# Fitting a minibinder to a Streptomyces FMN reductase

The surface covered by this binder combined a helical stretch of the target with neighbouring loops, offering small hydrophobic patches among amide and charged side chains. The target was an NADPH-dependent FMN reductase from Streptomyces, and the binder was an 86-residue miniprotein.

Target sequence: MARPLVVAMGGSLRTPSTSLTALCVAVEGAADAGADTRVIDLKRLDLPFYTSEHGVPASARRLADAVQAADALLWSSPTYHGSVSGAFKNAVDWLALLADHDPPYLSNKPVGMLTTAGGVQGLQAINAMEFIVRSLRGWAVPLVLAVPRSSRVFDGDGRLTDQAVAGQLRGLGAEVTRAALQFRAEGTCDYAQERPSGAVRD

Starting binder: GLSPELVEEVEKVIELMKEDAQDPVVQRKIINVLMEMDAQIAQAVLNGEDPSEYERQKKELVDEMDDVLEEFLRKNGGGGSDDDSN

Predicted starting complex, target first:
Amino acid sequence: MARPLVVAMGGSLRTPSTSLTALCVAVEGAADAGADTRVIDLKRLDLPFYTSEHGVPASARRLADAVQAADALLWSSPTYHGSVSGAFKNAVDWLALLADHDPPYLSNKPVGMLTTAGGVQGLQAINAMEFIVRSLRGWAVPLVLAVPRSSRVFDGDGRLTDQAVAGQLRGLGAEVTRAALQFRAEGTCDYAQERPSGAVRD
Amino acid sequence: GLSPELVEEVEKVIELMKEDAQDPVVQRKIINVLMEMDAQIAQAVLNGEDPSEYERQKKELVDEMDDVLEEFLRKNGGGGSDDDSN
Repeated sequence: MARPLVVAMGGSLRTPSTSLTALCVAVEGAADAGADTRVIDLKRLDLPFYTSEHGVPASARRLADAVQAADALLWSSPTYHGSVSGAFKNAVDWLALLADHDPPYLSNKPVGMLTTAGGVQGLQAINAMEFIVRSLRGWAVPLVLAVPRSSRVFDGDGRLTDQAVAGQLRGLGAEVTRAALQFRAEGTCDYAQERPSGAVRD
Repeated sequence: GLSPELVEEVEKVIELMKEDAQDPVVQRKIINVLMEMDAQIAQAVLNGEDPSEYERQKKELVDEMDDVLEEFLRKNGGGGSDDDSN
């Protein structure tokens, strides 16, 4: 049976990036749960601002292709001004490239979400992500994490040192992997055994 | 300052957070009270009021929520307590 592919996207434009560090720990959880994984570091991807007026930059095509191939996604953003970062939103804007695909956008893809923030205000960025996921026809997994940027969680080099938080991040990765397997089974079965024109009596 | 009704609601949310800060219902309540505090600050500014006391109250309540969240994460991440026979 083919391993699900979990594509992770996130990070701030700083080095070190606590949001990228947290994302990578969640990706470890997905890998431990049996997924193939890819990490898209937004700083390294270096996306131009979204526009529909010119040709598609190579970086935007790489992003869109990775997201299209994913069975599930992991998203991480720092919290800026009650929302996701501009870099994160710009990456999401480039997912317009998936509008004409079949299925379009994030259809049939579970999405796990995390933020890094000073505290509970990170949930405002989670709220923004959940709205985006719905608008792109994706499925937000119930577990979400607003990871505090306190010295108890990250050391001075940006390394995640709190093992309890690490465990929760790995749990998020496992959750999206489990959801990907469930979506794969459901997405292939509903119509294959009975044609809609003959079956729809309800 | 912030309305007494909102302050009371935040205090109730804090008690719920102590029980389970990662419960999705509790997380929705946290988001709602954060938004309402910002709405009251915005309305105070539109009414020509000085928002300083509103902002001080907001900071105090948010700091308390942050402390509770960190404590909850510490206790519940301390170990997959379901698997430890501690």

All structures and binding outcomes here came from computation, not from laboratory measurement.

At the start, the binder's second helix laid Gln27, Ile30, Ile31 and Leu34 along the target's helical stretch from Val120 to Asn127, while Arg28 reached the target's Asn127 and Glu130. The third helix covered the target's Val120 and Gln121 and extended to Pro148, Ser150, Arg152 and Gln168. Each variant was built on the baseline, meaning the best design so far, and compared with it.

## 1. K12E and G80S

The first variant paired K12E with G80S and ranked about level with the starting design. Binder position 12 lay in the first helix and position 80 in the tail loop. Neither touched the target consistently before or after, which probably explains why even a charge reversal passed unnoticed. Neither replacement was kept.

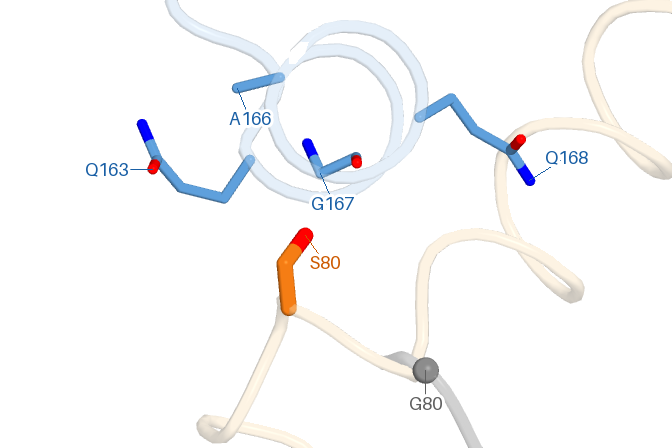
G80S near the target's Gln163, Ala166, Gly167 and Gln168, with the old binder laid onto the new pose, the old side chain gray, the new one orange and target residues blue. Throughout, dashed lines are the polar contacts of just the one model drawn; only those that persist from model to model count as bonds in the text.

## 2. L34F and L73F

Combining L34F and L73F brought a predicted loss. The binder's Leu34, in the second helix, had rested against the target's Val120, Gln121 and Gln124, and Leu73, in the third, against Pro148 and Gln168. The variant could not be placed reliably on the target. Rigid aromatic rings may have been too bulky, although either replacement could have been responsible.

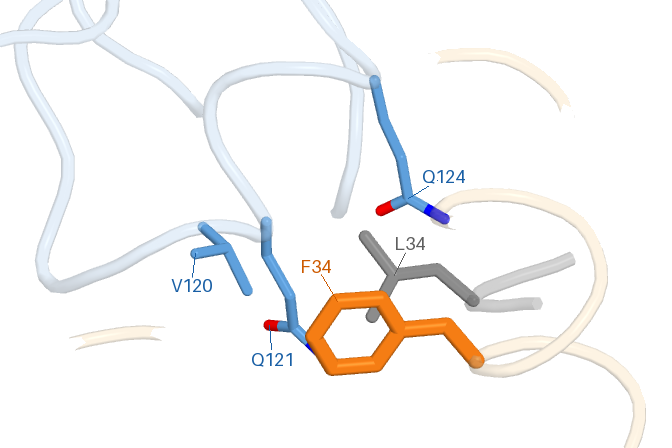
L34F beside the target's Val120, Gln121 and Gln124.

## 3. M65Y

With M65Y, the binder was predicted to bind worse. Met65, in its third helix, had lain against the target's Val120, whereas the tyrosine variant had no dependable binding mode. A flexible methionine can mould itself around a small branched side chain, and a stiff ring with a polar tip plausibly could not.

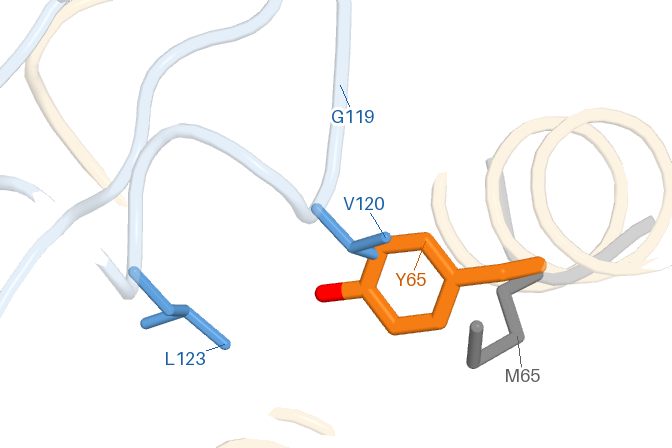
M65Y near the target's Gly119, Val120 and Leu123, with the variant laid onto the earlier design's pose.

## 4. L73D

The L73D variant was inferior by the score. It gave up the binder leucine that covered the target's Pro148 and Gln168, and its position on the target became uncertain. Aspartate is short, charged and costly to remove from water, so it was probably a poor partner for a proline ring.

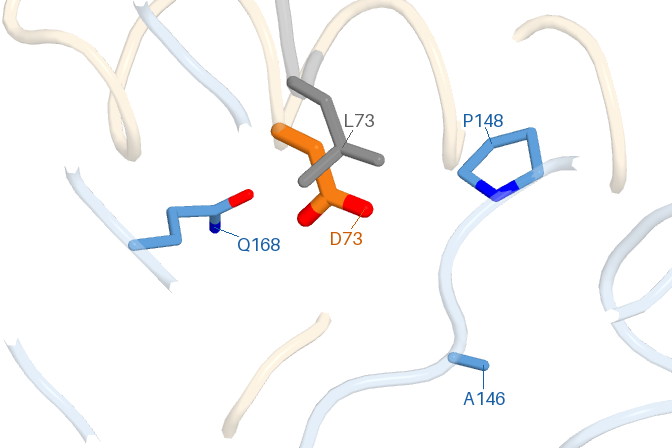
L73D with the target's Ala146, Pro148 and Gln168.

## 5. R28Q

R28Q made no appreciable difference to predicted binding. The binder's Arg28 had formed a hydrogen bond with the target's Asn127 and a salt bridge with Glu130, while the shorter, neutral glutamine only grazed Asn127. Those polar links apparently added little, perhaps because water competed for them. The baseline kept its arginine.

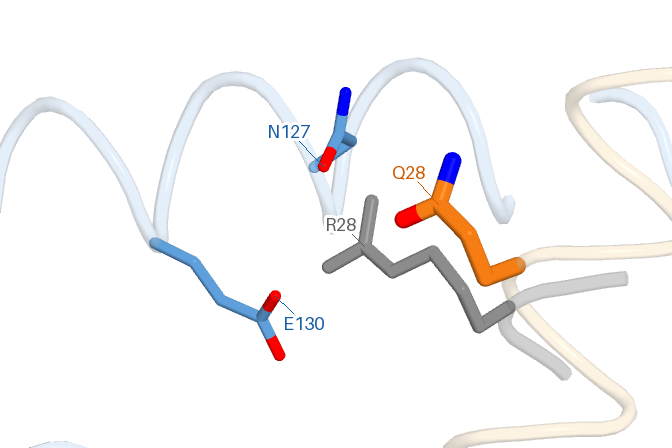
R28Q next to the target's Asn127 and Glu130.

## 6. P24A and D66Q

The predicted effect of P24A with D66Q was neutral. In the binder's second helix, alanine lost the proline's faint contact with the target's Pro142. In the third, Gln66 preserved the aspartate's contact with Gly119 and its hydrogen bond to the Val120 backbone, and also reached Pro148 and Arg149.

Elsewhere, the binder's Asp67 gained a salt bridge with Arg149, but Ile30 and Leu34 came away from Val120. These changes may have cancelled out, and the baseline stayed as it was.

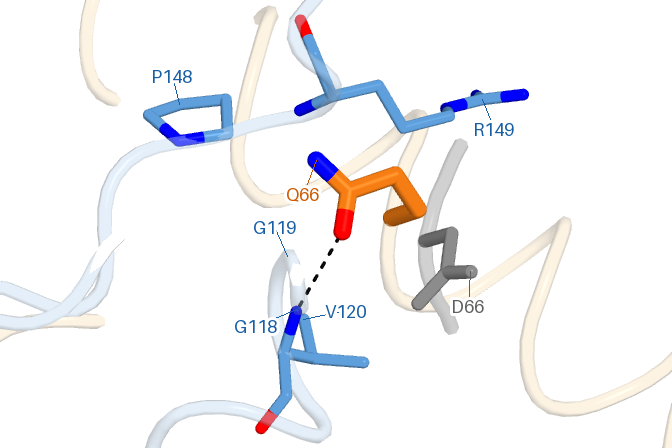
D66Q among the target's Gly118, Gly119, Val120, Pro148 and Arg149.

## 7. V62H and E70Q

A variant carrying V62H and E70Q, both in the third helix, ranked worse. The binder's Val62 had sat against the target's Gln121. Glu70 had touched Pro148, hydrogen-bonded to Ser150 and paired with Arg152. No trustworthy complex emerged for the variant. Crowding by histidine or loss of the negative charge could each account for that, and this pair did not separate them.

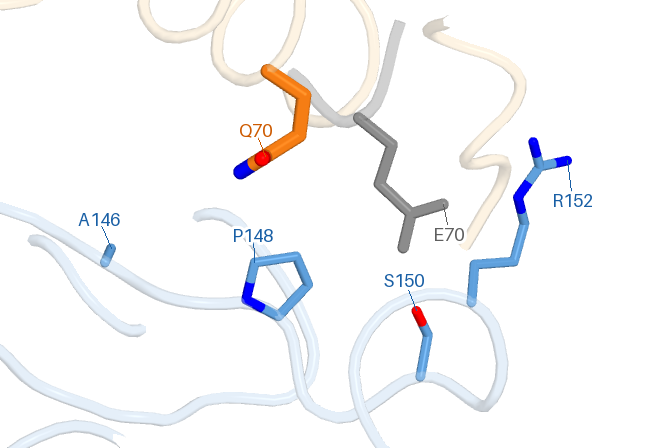
E70Q near the target's Ala146, Pro148, Ser150 and Arg152.

## 8. G78H

G78H left the ranking essentially unchanged. Gly78, in the binder's tail loop, had just brushed the target's Ala164, and histidine made no lasting contact. In this design the tail could apparently accommodate a larger residue without gaining anything from it. The replacement was not carried forward.

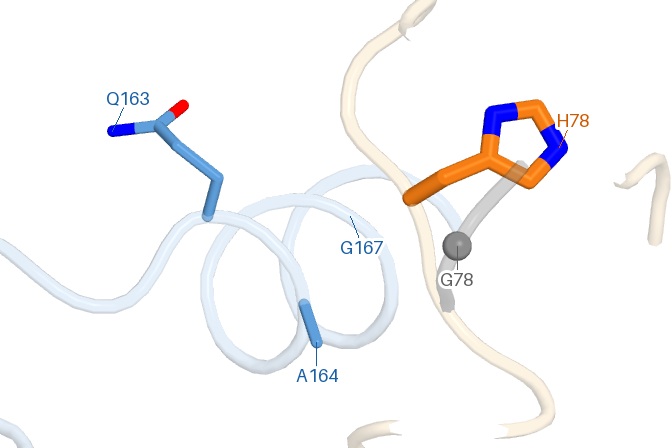
G78H near the target's Gln163, Ala164 and Gly167, with the old binder laid onto the new pose.

## 9. L69Q

The variant with L69Q was predicted to bind better. In the binder's third helix, Leu69 had leaned on the target's Val120. Glutamine kept that contact and added a hydrogen bond to the backbone of Ala146. The position seemed to suit a side chain with a nonpolar stem for the valine and a polar tip for the adjacent loop.

The wider interface shifted too. The binder's Gln22 gained a hydrogen bond to the Val144 backbone, while Ile30 and Leu34 lost contact with Val120, Asp66 left Gly119, and Glu70 came near the like-charged Asp162. This variant became the baseline.

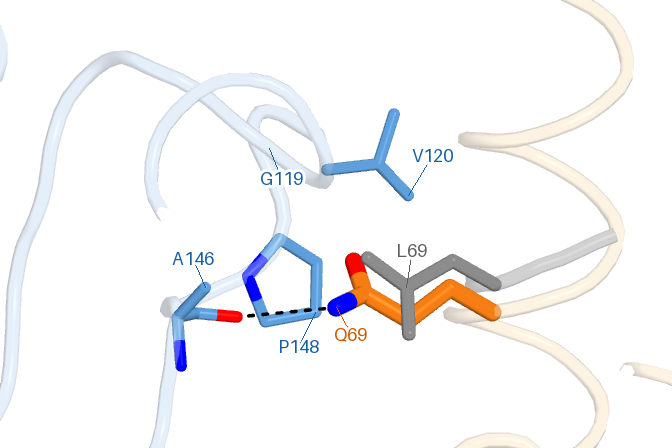
L69Q with the target's Gly119, Val120, Ala146 and Pro148.

## 10. E70K

On the new baseline, E70K produced a large predicted loss. The binder's Glu70 had hydrogen-bonded to the target's Ser150 and formed a salt bridge with Arg152, despite having Asp162 nearby. With lysine, the binder found no convincing position. Placing a positive charge beside Arg152 probably turned attraction into repulsion, and any benefit from Asp162 did not compensate.

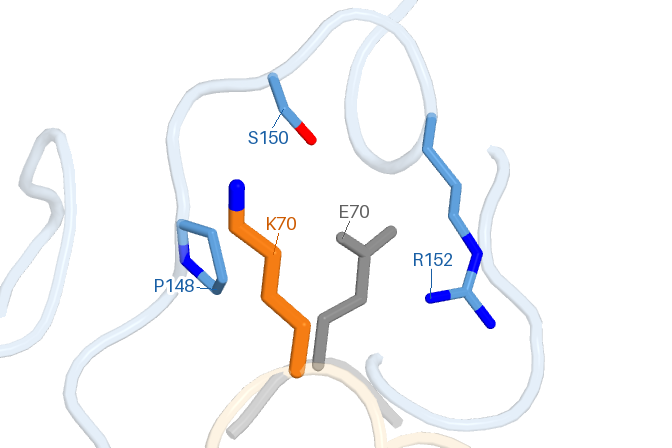
E70K facing the target's Pro148, Ser150 and Arg152.

## 11. D66F

The D66F variant ranked far worse. The binder's Asp66 had hydrogen-bonded to the backbone of the target's Val120, and after the replacement the complex could not be modelled with confidence. Phenylalanine has no polar side-chain group to make that bond, unlike the glutamine tolerated earlier, and its ring may also have crowded the target backbone.

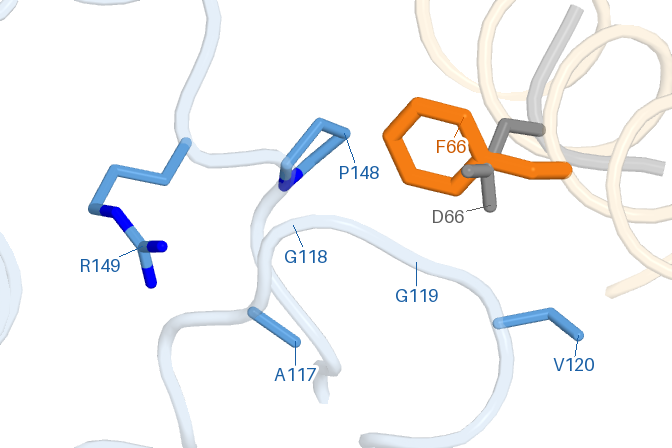
D66F beside the target's Gly118, Gly119, Val120, Pro148 and Arg149.

## 12. L34F and E70R

Together, L34F and E70R had a strongly negative predicted effect. The binder's Leu34 had contacted the target's Gln121 and Gln124, and Glu70 had engaged Ser150 and Arg152, but the variant had no reliable placement. Given the result with lysine, the positive charge at position 70 could have been enough. L34F had again appeared with a partner, so its own effect remained unknown.

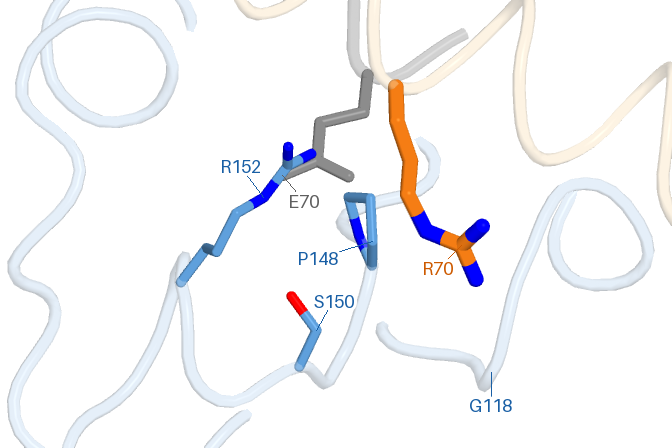
E70R near the target's Gly118, Pro148, Ser150 and Arg152.

## 13. G78I

With G78I, the design was predicted to bind much worse. In this baseline, the binder's Gly78 skimmed the target's Gln163, Ala164 and Gly167, and the isoleucine variant yielded no credible complex. Such light contacts did not explain so large a drop. Histidine had been tolerated on the earlier baseline, so size alone was an unlikely cause. Isoleucine's branching near the backbone, or a tail now lying closer to the target, may have mattered.

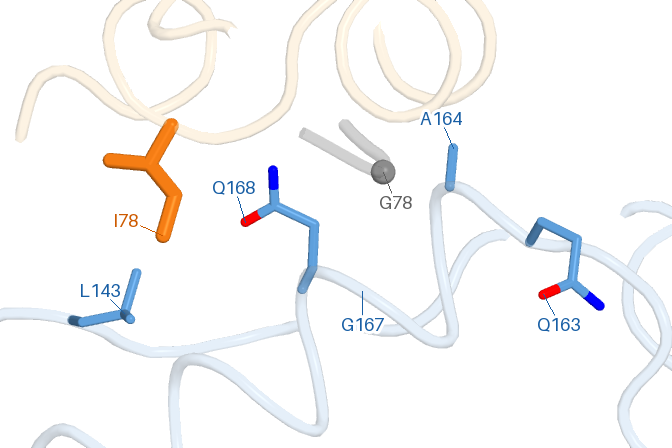
G78I near the target's Gln163, Ala164, Gly167 and Gln168, with the variant laid onto the earlier design's pose.

## 14. L34S

L34S was on a par with the baseline by the score. The binder's leucine had pressed against the target's Gln121 and Gln124, which the small serine only just reached. Meanwhile, the binder's Ile30 regained contact with Val120, and Asp63 formed a salt bridge with Arg149. A large hydrophobic residue thus seemed dispensable here, possibly because other contacts compensated. Leu34 stayed in the baseline.

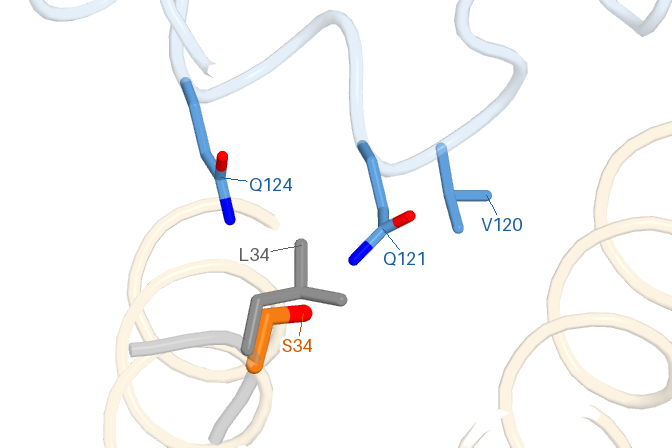
L34S with the target's Val120, Gln121 and Gln124.

## 15. D66N

Introducing D66N gave neither a predicted gain nor a loss. Asparagine retained the hydrogen bond to the target's Val120 backbone. The binder's Glu70 settled against Pro148, giving up its bond to Ser150 and its proximity to Asp162. Alongside the glutamine and phenylalanine variants, this suggested that hydrogen bonding mattered more than charge at position 66. Aspartate was retained.

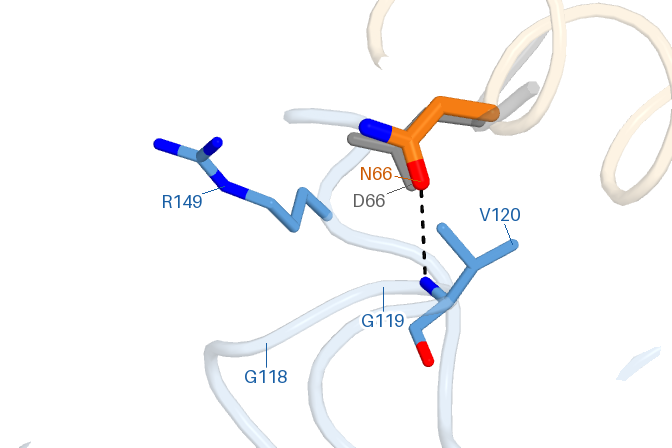
D66N beside the target's Gly118, Gly119, Val120 and Arg149.

## 16. R28E and I31K

The combination of R28E and I31K ranked worse. In the binder's second helix, Glu28 lost the arginine's hydrogen bond to the target's Asn127. Lys31 still lay against Leu123 and Asn127, as isoleucine had, and added a salt bridge with Glu130.

Further along, the binder's Ile30 and Leu34 returned to Val120, Asp66 returned to Gly119 and Glu70 moved away from Asp162, but Gln69 lost its bond to the Ala146 backbone. That loss, a charge beside hydrophobic Leu123, or an acid near Glu130 might have outweighed the new contacts. Neither replacement could be singled out.

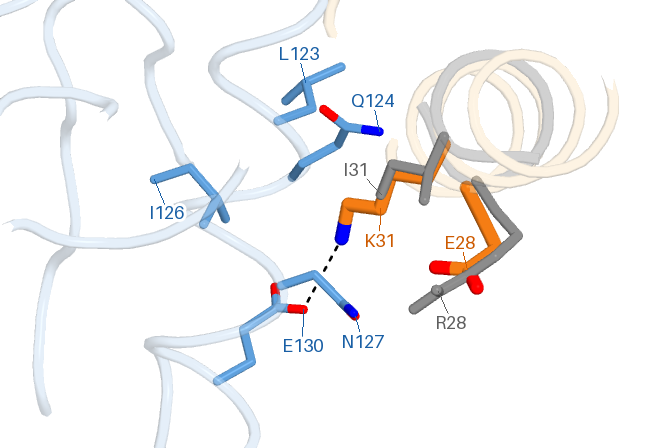
R28E and I31K along the target's Leu123, Gln124, Asn127 and Glu130.

## 17. L46A

The L46A variant was superior by the score. Position 46, in the binder's second helix, had no persistent target contact as either leucine or alanine. The only change noted at the interface was that the binder's Arg74 no longer sat close to the target's Arg152. Relief of that repulsion may have helped, but the contacts did not show how the replacement would cause it. L46A joined L69Q in the baseline.

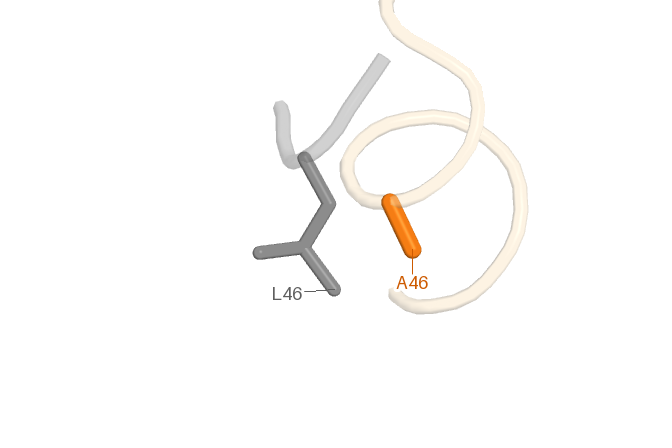
L46A, with no target residue close enough to be drawn.

## 18. E5A and M35N

Adding E5A and M35N gave a predicted gain. Position 5, in the binder's first helix, made no stable target contact before or after. In the second helix, Met35 had only grazed the target's Gln124, whereas Asn35 hydrogen-bonded to it. Pairing two amides offered a plausible explanation, although neither replacement was tested alone. Both were kept.

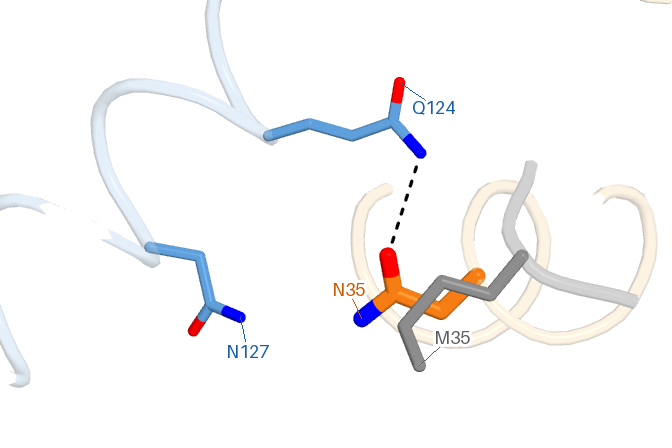
M35N next to the target's Gln124 and Asn127.

## The final design

The best design carried E5A, M35N, L46A and L69Q. It ranked far better than the start, and its interface was predicted with confidence.

Final binder: GLSPALVEEVEKVIELMKEDAQDPVVQRKIINVLNEMDAQIAQAVANGEDPSEYERQKKELVDEMDDVQEEFLRKNGGGGSDDDSN

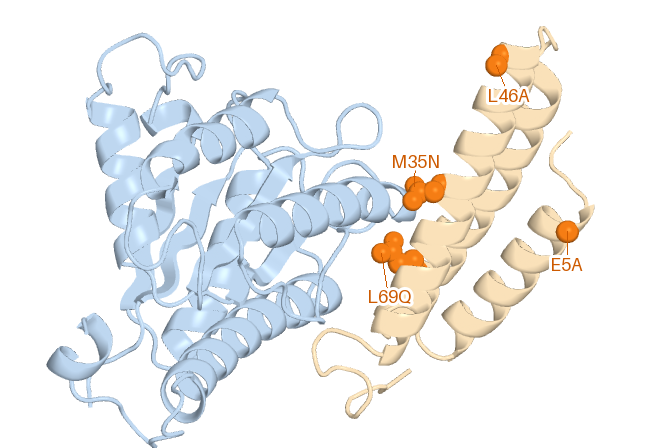
The whole final complex, with the target pale blue, the binder pale orange and side chains that differ from the start as orange spheres.

## What this target wants from a binder

The predictions favored a hydrophobic centre bordered by hydrogen bonds. In the final model, the binder's Gln27, Ile30 and Ile31 covered the target's Leu123, Met65 met Val120, Val62 met Gln121, and Leu73 lay over Pro148 and Gln168. Aliphatic side chains looked the safest choice at positions 31, 62, 65 and 73, with the most direct evidence against tyrosine at 65 and aspartate at 73.

Around that centre, the predictions favored glutamine at binder position 69, bridging the target's Val120 and the Ala146 backbone, and a hydrogen-bonding residue at 66 for the Val120 backbone. Asn35 and Asp38 offered polar partners to the target's Gln124, and Gln22 to the Val144 backbone. Glutamate was the preferred residue at 70, although it was not among the final model's main contacts. Glycine was the safest at 78, where its backbone bonded to that of the target's Ala164, and alanine was favored at 46 for reasons that remained unclear.

Binder positions 28 and 34 tolerated smaller polar residues. The clearest things to avoid, by these predictions, were a positive charge at 70, phenylalanine at 66 and isoleucine at 78.